Interviewer: The target is UPF0125 protein CUN60_07530 from Pseudomonadota: MELIEIEVAFATPLLQKIIKLTVPTNTKITEAIQLSGIEKYFPGYELTNMPVGIFGKRQFETENYTLKAGDRIEIYRPLSKTPNQKRLERAKNK

The starting antibody Fv, numbered sequentially along each chain, is: VH: QVQLVQSGAEVKKPGASVKVSCKAFGYTFTDYLIHWVRQAPGQGLEWVGWIDPFMNLTNYAQKFQGRVTMTRDTSISTAYMELSRLRSDDTAVYYCARLNDEYDDEDIWGQGTMVTVSS VL: DIQMTQSPSSVSASVGDRVTIACRASESVENYLNWYQQRPGKAPQLLIYAADDLESGVPSRFSGSGSGTDFTLTINSLQPEDFATYYCQQSYSRYDTFGGGTKLEIK

Structure prediction before any mutation:
């Protein structure tokens, strides 16, 4: 199985972490998050269940994403507002 | 008002570095990426990269990898772009921008910073 | 990098004309295609996002169409304030890229 280097990143106001790791090319995003060990730095968060992006591009179908060498998995804190909620708030403010 | 305000024009010699600042007003600075785009005189727009001010993550165009560094100071809502080992073809107006990445938010551009590189 | 090719590079037109500008991507960008207007001496301004959605405040004479690799910006009934340079931009890939621009001049 071919191996690739990737990164997993997460941040709170108090701590930002980027973990570099090497995984097989068929590794899923959630598996990569687990393999990175990043959760040990952020007790109280279930990082594998949180929204993710790759270089700023939100990934909604994480089970179908094929990781590429050099990818950075960016774990976002749960949004307090979805895109639809943002649209509704903008309409009310007008 | 939502706006981005950039530092003033710079004149540099080849081999030097320049650091341009971009201060955000009227919105939560850490909620949005800040992009940098440059334009040489009489030429088109060229994307340089972005910074995520919350996560302190960057993404640079391949052309600039190794010469550009993007940083921020969240306490003053300011992003920075530093370009090193300047050459004459780095002469351009450098814009910072909050681009419409989520389809709902307004596109906001700074006024631009002219950087001139000459011997 | 995804290359964005605009045509024509310039166009001369009269007030009231219909103008069409094309943008072609070297590979599919789906609908992650934006159009910008830049007047001389000014920063670019977003006109169209997601290939065909008008930015707030943009006149309805502007429209965008296309998906995948072939995109078009259309200006119906050209006005004096529309003389500017127009750029397409893809935000699909890790690395954003702009087209080379189309300069629109008054005849």
């Amino acid at each position: 199985m071919e191996l690739i280097e990737i990164e997993v990143a997460f941040a709170t106001p108090l701590l930002q972490k980027i973990i570099k790791l090497t995984v097989p090319t068929n590794t899923k995003i959630t598996e990569a998050i687990q393999l990175s060990g990043i959760e040990k730095y952020f007790p109280g968060y279930e990082l594998t269940n949180m929204p993710v992006g790759i270089f700023g591009k939100r990934q909604f179908e994480t089970e179908n994403y094929t990781l590429k060498a050099g990818d950075r998995i960016e774990i976002y804190r749960p949004l307090s507002k979805t895109p639809n909620q943002k649209r509704l708030e903008r309409a009310k403010n007008k | 008002q939502v706006q981005l305000v950039q530092s003033g024009a710079e004149v540099k010699k080849p081999g030097a570095s320049v650091k341009v600042s971009c201060k955000a007003f009227g919105y939560t600075f850490t909620d949005y990426l800040i992009h940098w785009v440059r334009q040489a005189p009489g030429q088109g727009l060229e994307w340089v990269g972005w910074i995520d001010p919350f996560m302190n993550l960057t993404n640079y165009a391949q052309k600039f990898q190794g010469r550009v560094t993007m940083t921020r100071d969240t306490s003053i809502s300011t992003a920075y772009m530093e370009l090193s080992r300047l050459r004459s073809d780095d002469t351009a107006v450098y814009y910072c921008a909050r681009l419409n990445d989520e389809y709902d938010d307004e596109d906001i551009w700074g006024q631009g910073t002219m950087v001139t590189v000459s011997s | 990098d995804i290359q964005m090719t605009q045509s024509p590079s310039s166009v001369s037109a009269s007030v009231g004309d219909r103008v069409t500008i094309a943008c072609r991507a070297s590979e599919s960008v789906e609908n992650y295609l934006n159009w910008y207007q830049q007047r001389p001496g000014k920063a670019p301004q977003l006109l169209i996002y997601a290939a065909d959605d008008l930015e707030s405040g943009v006149p309805s004479r502007f429209s965008g169409s296309g998906s995948g690799t072939d995109f078009t910006l259309t200006i119906n009934s050209l006005q004096p304030e529309d003389f500017a340079t127009y750029y397409c931009q893809q935000s699909y890939s890790r690395y954003d890229t702009f087209g080379g621009g189309t300069k629109l001049e008054i005849k």

Designer: All structures and outcomes here are computed predictions, with no experiment to confirm them.

Interviewer: The first variant is VL D96S. What happens without this CDR-L3 aspartate, which just grazes target Lys57?

Designer: Predicted affinity falls sharply, and no reliable pose emerges. The negative charge near Lys57 may matter more than the faint contact suggests. The starting design stays as the template.

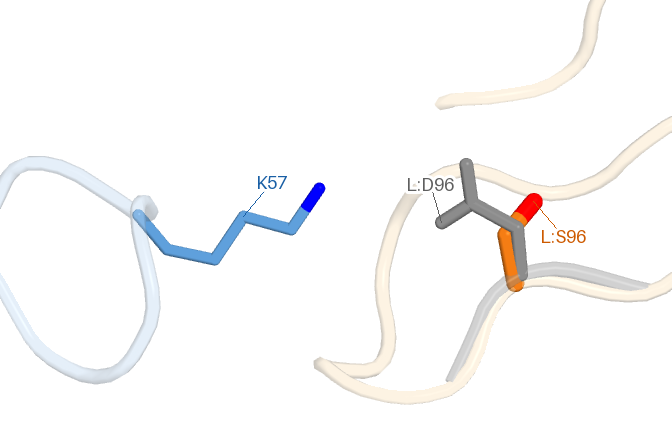
VL D96S beside target Lys57, with the old side chain gray, the new one orange and the target blue. The close-ups each come from a single predicted structure, whose polar contacts are dashed; the text goes by what most predictions agree on, which may be fewer bonds.

Interviewer: What about VH M55V/VL S91Q? The methionine rests against target Ala9, Phe10, Ala11 and Tyr76, and the serine has a backbone hydrogen bond with target Lys57.

Designer: The pair is predicted to be strongly deleterious, leaving the binding mode uncertain. Short, branched valine may not reach as far as methionine, though the larger glutamine could also be responsible.

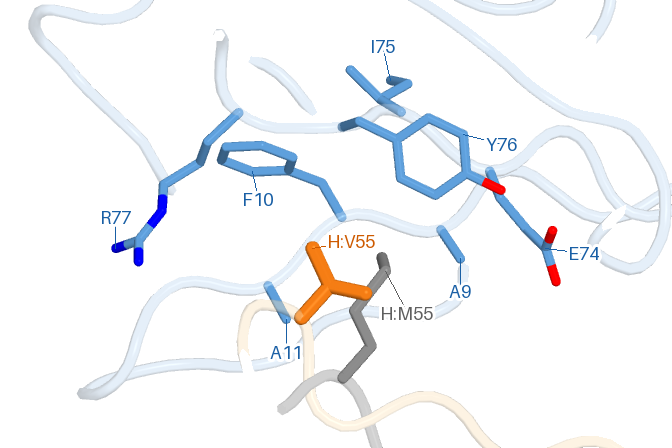
VH M55V among target residues including Ala9, Phe10, Ala11 and Tyr76.

Interviewer: VH D104S replaces a CDR-H3 aspartate that lies against target Arg87 and forms a salt bridge with it. What follows?

Designer: Computed binding is about the same, so the template stays. The pose shifts, the serine makes a backbone hydrogen bond with Arg87, and VH Glu102 and Asp105 settle against target Lys57 and Arg87, respectively. These contacts may compensate for the bridge.

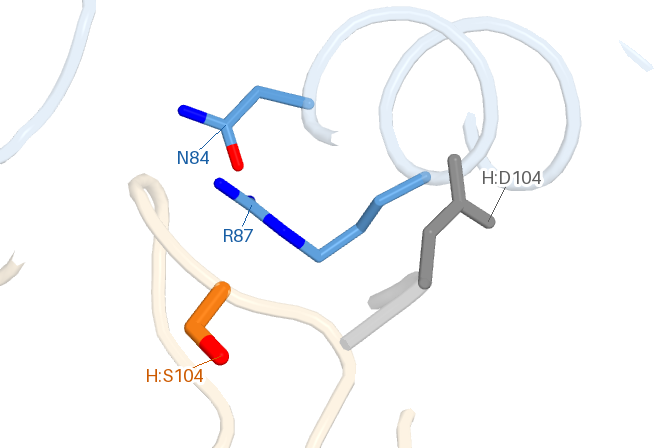
VH D104S with target Asn84 and Arg87.

Interviewer: In VL Y92H/R94L, the original tyrosine brushes target Lys57 and the arginine leans on target Phe55. How does it fare?

Designer: Computed binding goes down steeply, with no dependable pose. Leucine may not reproduce the way arginine's long side chain lies along an aromatic ring, but the two effects can't be separated.

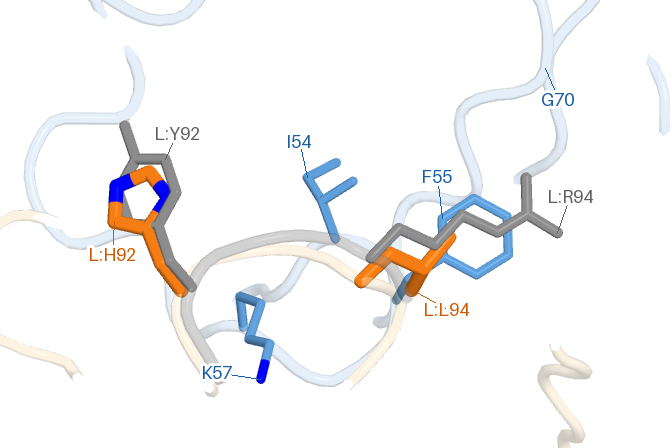
VL Y92H/R94L with target Ile54, Phe55, Lys57 and Gly70.

Interviewer: And VL D96W, back at the aspartate bordering target Lys57?

Designer: Predicted affinity drops a long way, and the antibody can't be placed with confidence. Both a small and a bulky replacement do badly here, which suggests that the lost carboxylate is the common cause.

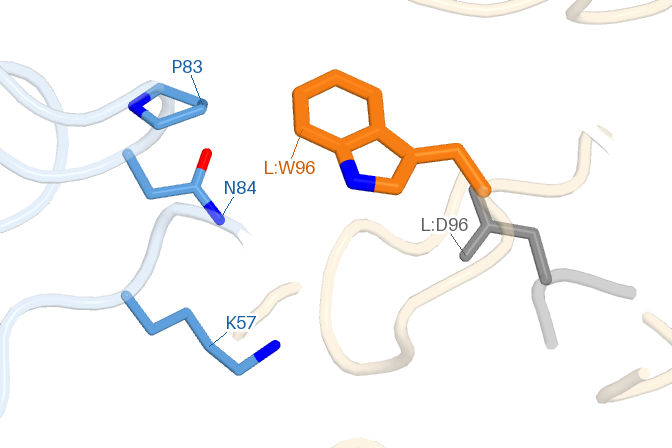
VL D96W with target Lys57, Pro83 and Asn84.

Interviewer: VL Y92D puts an acid where tyrosine lightly touches target Lys57. What does that do?

Designer: It is predicted to be highly deleterious, and no clear pose remains. The faint contact doesn't explain so large a loss, though the ring may support the shape of CDR-L3.

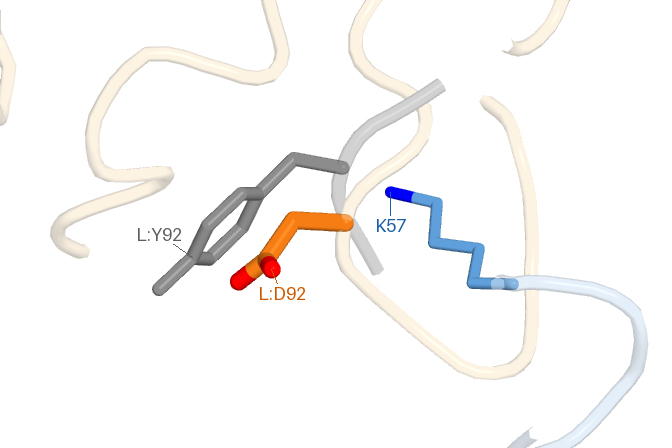
VL Y92D beside target Lys57.

Interviewer: VL S91G/R94G changes the serine whose backbone bonds to target Lys57 and the arginine on target Phe55. What is the result?

Designer: There is a large fall in predicted affinity, without a trustworthy pose. Two glycines remove side-chain packing and may loosen the loop, so even a backbone bond could suffer.

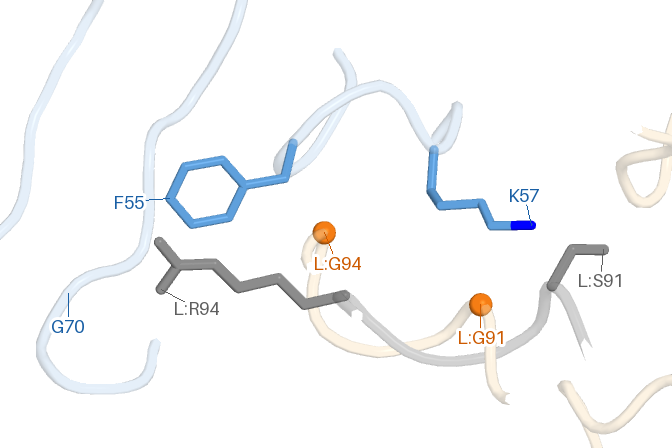
VL S91G/R94G with target Phe55, Lys57 and Gly70.

Interviewer: How about VH L57T/D105Q? The leucine nestles among target Ala9, Ile18, Arg72 and Glu74, while the aspartate forms a salt bridge with target Arg90.

Designer: Computed binding goes far down, and the complex is poorly defined. Smaller, more polar threonine probably covers that patch less well, although the acid is lost at the same time.

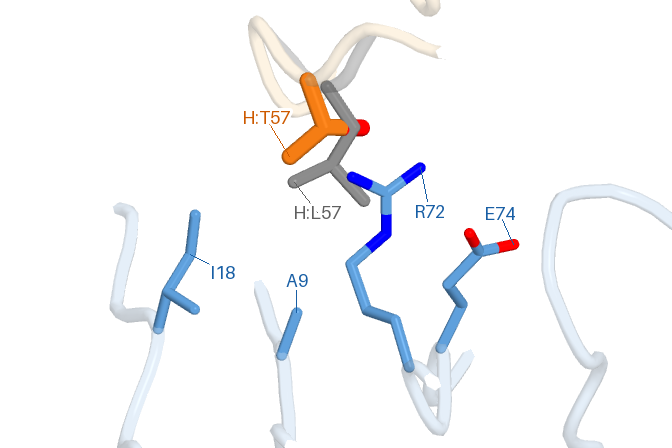
VH L57T with target Ala9, Ile18, Arg72 and Glu74.

Interviewer: VH T58Y enlarges a CDR-H2 residue whose backbone hydrogen bonds to target Arg72. What is the effect?

Designer: It is predicted to be neutral and isn't carried forward. The hydrogen bond persists, presumably because it doesn't depend on the side chain. The bridge from VH Asp105 to target Arg90 disappears at no apparent cost.

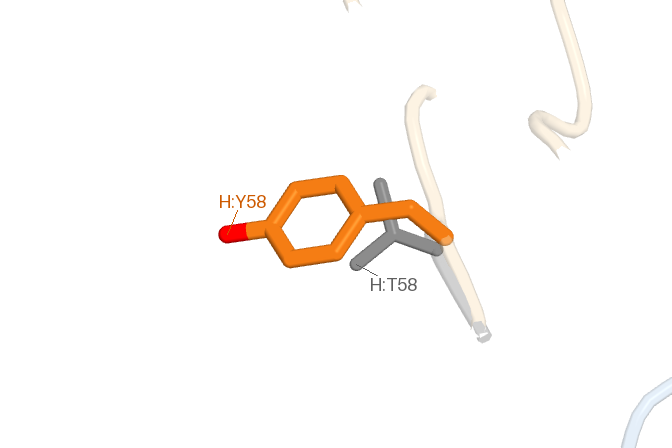
VH T58Y, with no target residue close enough to draw.

Interviewer: Next is VH F54Q/VL S93E. The phenylalanine sits against target Ala11, Thr12, Pro13 and Arg77, and the serine skims target Lys57.

Designer: Predicted affinity falls heavily, leaving no convincing pose. Polar glutamine is probably a poor substitute for a ring against alanine and proline, but the glutamate may contribute.

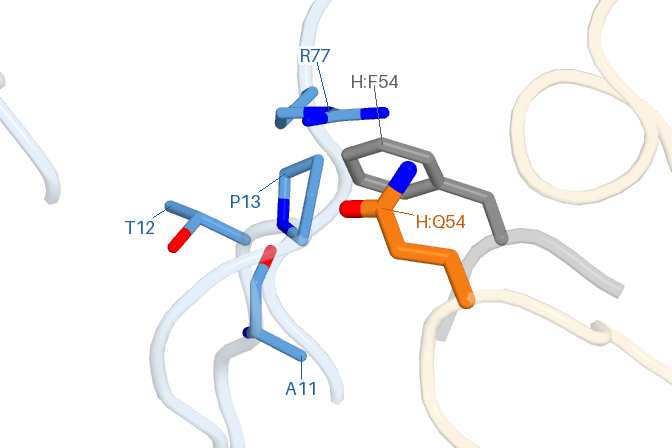
VH F54Q with target Ala11, Thr12, Pro13 and Arg77.

Interviewer: What of VH Y103V, at a CDR-H3 tyrosine in marginal contact with target Arg87?

Designer: Computed binding goes down. The valine finds no lasting contact, the pose shifts, and VH Glu102 meets target Lys86. Branching close to the backbone might alter the loop, but the contacts give no clear answer.

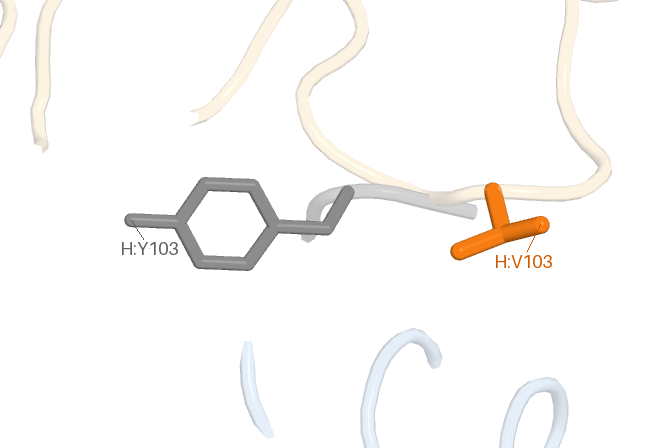
VH Y103V, with no target residue within drawing range.

Interviewer: VH F54R/VL S56K adds two positive charges. One replaces the ring beside target Pro13 and Arg77, the other a CDR-L2 serine with no stable target contact. What happens?

Designer: This variant is predicted to be severely deleterious, and its placement is uncertain. Losing the ring and putting like charge near Arg77 is a plausible cause, though neither edit appears alone.

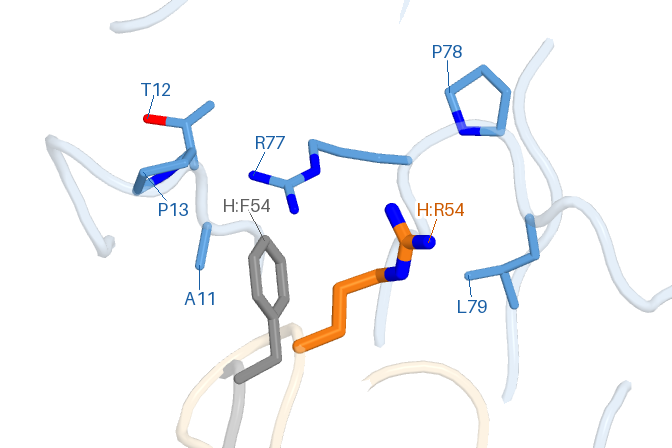
VH F54R among target residues including Ala11, Thr12, Pro13 and Arg77.

Interviewer: And VH W50T/F54L? The tryptophan covers target Phe55 and Gly56, and the phenylalanine is that same ring by target Pro13.

Designer: Predicted affinity is much lower, with no settled pose. Leucine keeps a hydrophobic side chain in place, but giving up two broad aromatic faces together probably costs too much packing.

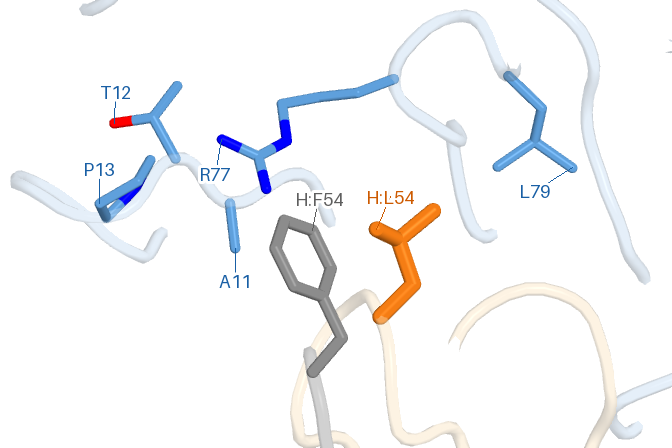
VH F54L with target Ala11, Thr12, Pro13, Arg77 and Leu79.

Interviewer: VH L57E/Y103E swaps in acids for the leucine by target Ile18, Arg72 and Glu74 and the tyrosine grazing target Arg87. How does that compare?

Designer: Computed binding drops far below the template's, and no pose is reliable. Despite nearby Arg72, a glutamate at VH 57 would face nonpolar Ile18 and acidic Glu74. Losing the tyrosine may add to the cost.

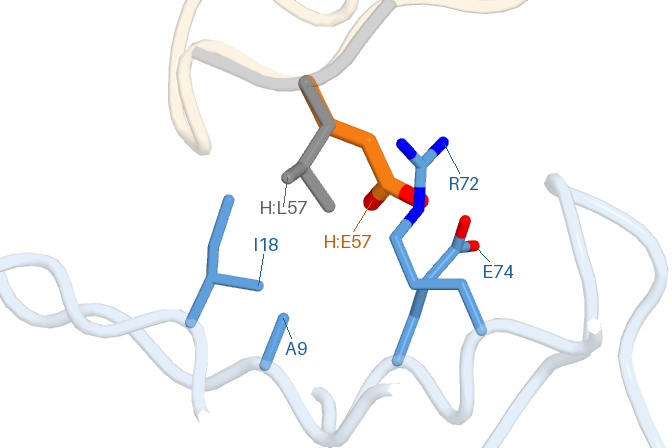
VH L57E with target Ala9, Ile18, Arg72 and Glu74.

Interviewer: VH W50E/N59V changes two residues that both press on target Phe55, with the tryptophan also reaching target Gly56. What is predicted?

Designer: A strongly deleterious effect, with the binding mode unresolved. Together the edits likely dismantle the seat for Phe55 and put a charge beside its ring. The template is still the starting design.

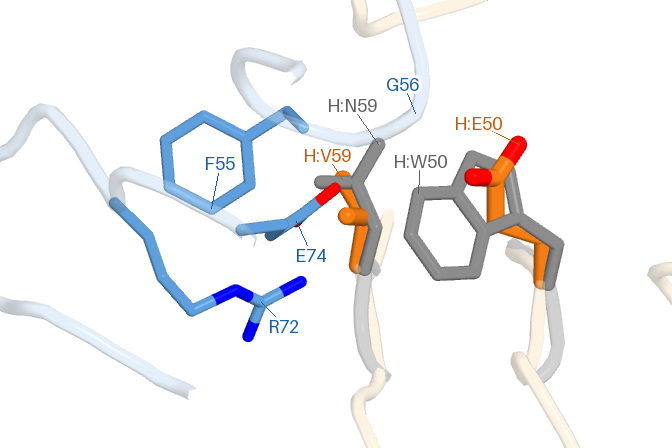
VH W50E/N59V with target Phe55, Gly56, Arg72 and Glu74.

Interviewer: What about VH D52N, at a CDR-H2 aspartate with no consistent target contact?

Designer: Predicted affinity rises, and this becomes the template. The asparagine just reaches target Tyr76, while the bridge from VH Asp105 to target Arg90 is lost. Those contacts hardly explain the gain, but a neutral amide may be easier to bury than a carboxylate of similar shape.

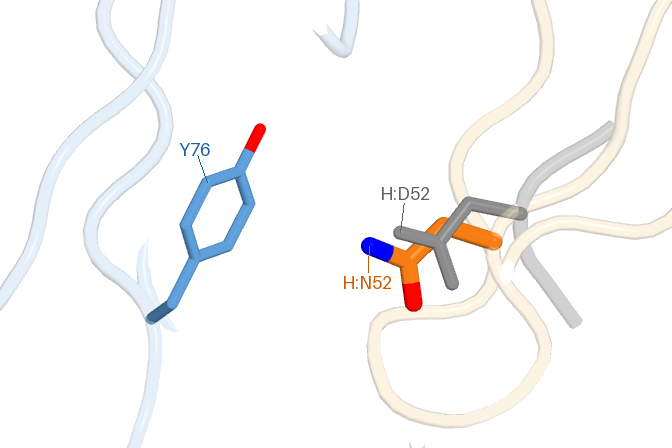
VH D52N beside target Tyr76.

Interviewer: Then comes VH Y103L/D104S. In this template, the tyrosine hydrogen bonds to target Arg58 and the aspartate brushes target Arg90.

Designer: The pair is predicted to be beneficial, and both edits join the template. Neither new residue keeps a target contact, but VH Glu102 now rests against target Lys57, so the loop may be better arranged. Earlier, VH D104S alone was neutral and VH Y103V deleterious, so the gain could depend on leucine's shape, the pairing or the changed template.

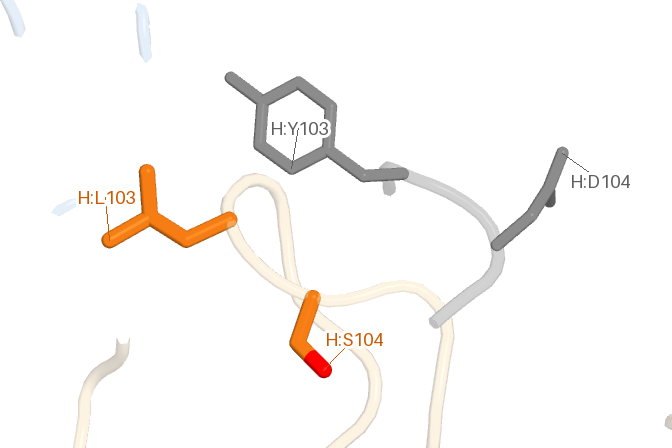
VH Y103L/D104S, with no target residue near enough to show.

Interviewer: And VH L33R/S104Y, where neither the CDR-H1 leucine nor the CDR-H3 serine holds a target contact?

Designer: Computed binding goes up, and both edits are kept. The pose shifts and the arginine lies against target Gly56, although close to the like charge of target Lys57. The tyrosine has no persistent contact. The added packing may outweigh the repulsion, but neither edit can be credited alone.

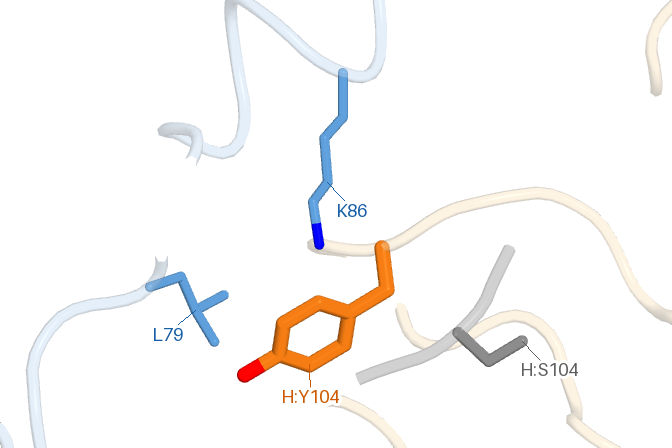
VH S104Y with target Leu79 and Lys86.

Interviewer: Which design comes out best overall?

Designer: VH L33R/D52N/Y103L/D104Y with VL unchanged, which has a confidently modelled interface and far higher predicted affinity than the start: VH: QVQLVQSGAEVKKPGASVKVSCKAFGYTFTDYRIHWVRQAPGQGLEWVGWINPFMNLTNYAQKFQGRVTMTRDTSISTAYMELSRLRSDDTAVYYCARLNDELYDEDIWGQGTMVTVSS VL: DIQMTQSPSSVSASVGDRVTIACRASESVENYLNWYQQRPGKAPQLLIYAADDLESGVPSRFSGSGSGTDFTLTINSLQPEDFATYYCQQSYSRYDTFGGGTKLEIK

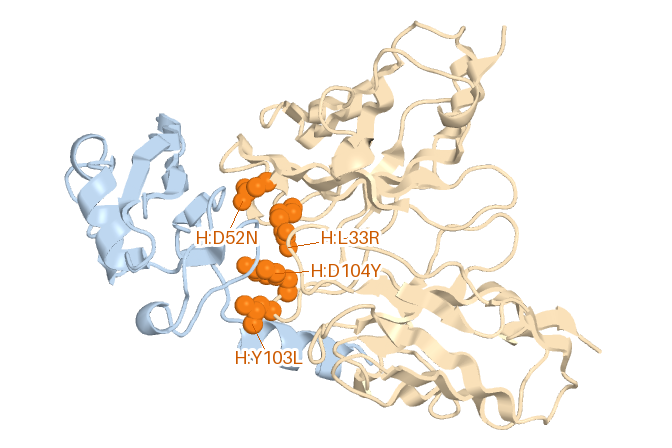
The final complex, with the target pale blue, the binder pale orange and side chains that differ from the start as orange spheres.

Interviewer: So what does this target want from a binder?

Designer: The predictions favor a large hydrophobic face on CDR-H2. VH Trp50 covers target Phe55 and Gly56, VH Phe54 meets target Ala11 through Pro13, VH Met55 reaches target Phe10 and Tyr76, and VH Leu57 sits by target Ile18. VH Asn59 and VL Arg94 also flank target Phe55. Shrinking these residues or changing their charge is disfavored, though that evidence comes entirely from paired edits.

Near target Lys57, single edits support keeping the ring of VL Tyr92 and the acid of VL Asp96, which forms a salt bridge with that lysine in the final model. VL Ser91 and VH Thr58 supply backbone hydrogen bonds to target Lys57 and Arg72.

The CDR-H3 salt bridges to target Arg87 and Arg90 each look dispensable. The predicted gains lie around the preserved core: a neutral amide at VH 52 and, in combination, arginine at VH 33, leucine at VH 103 and an uncharged residue at VH 104.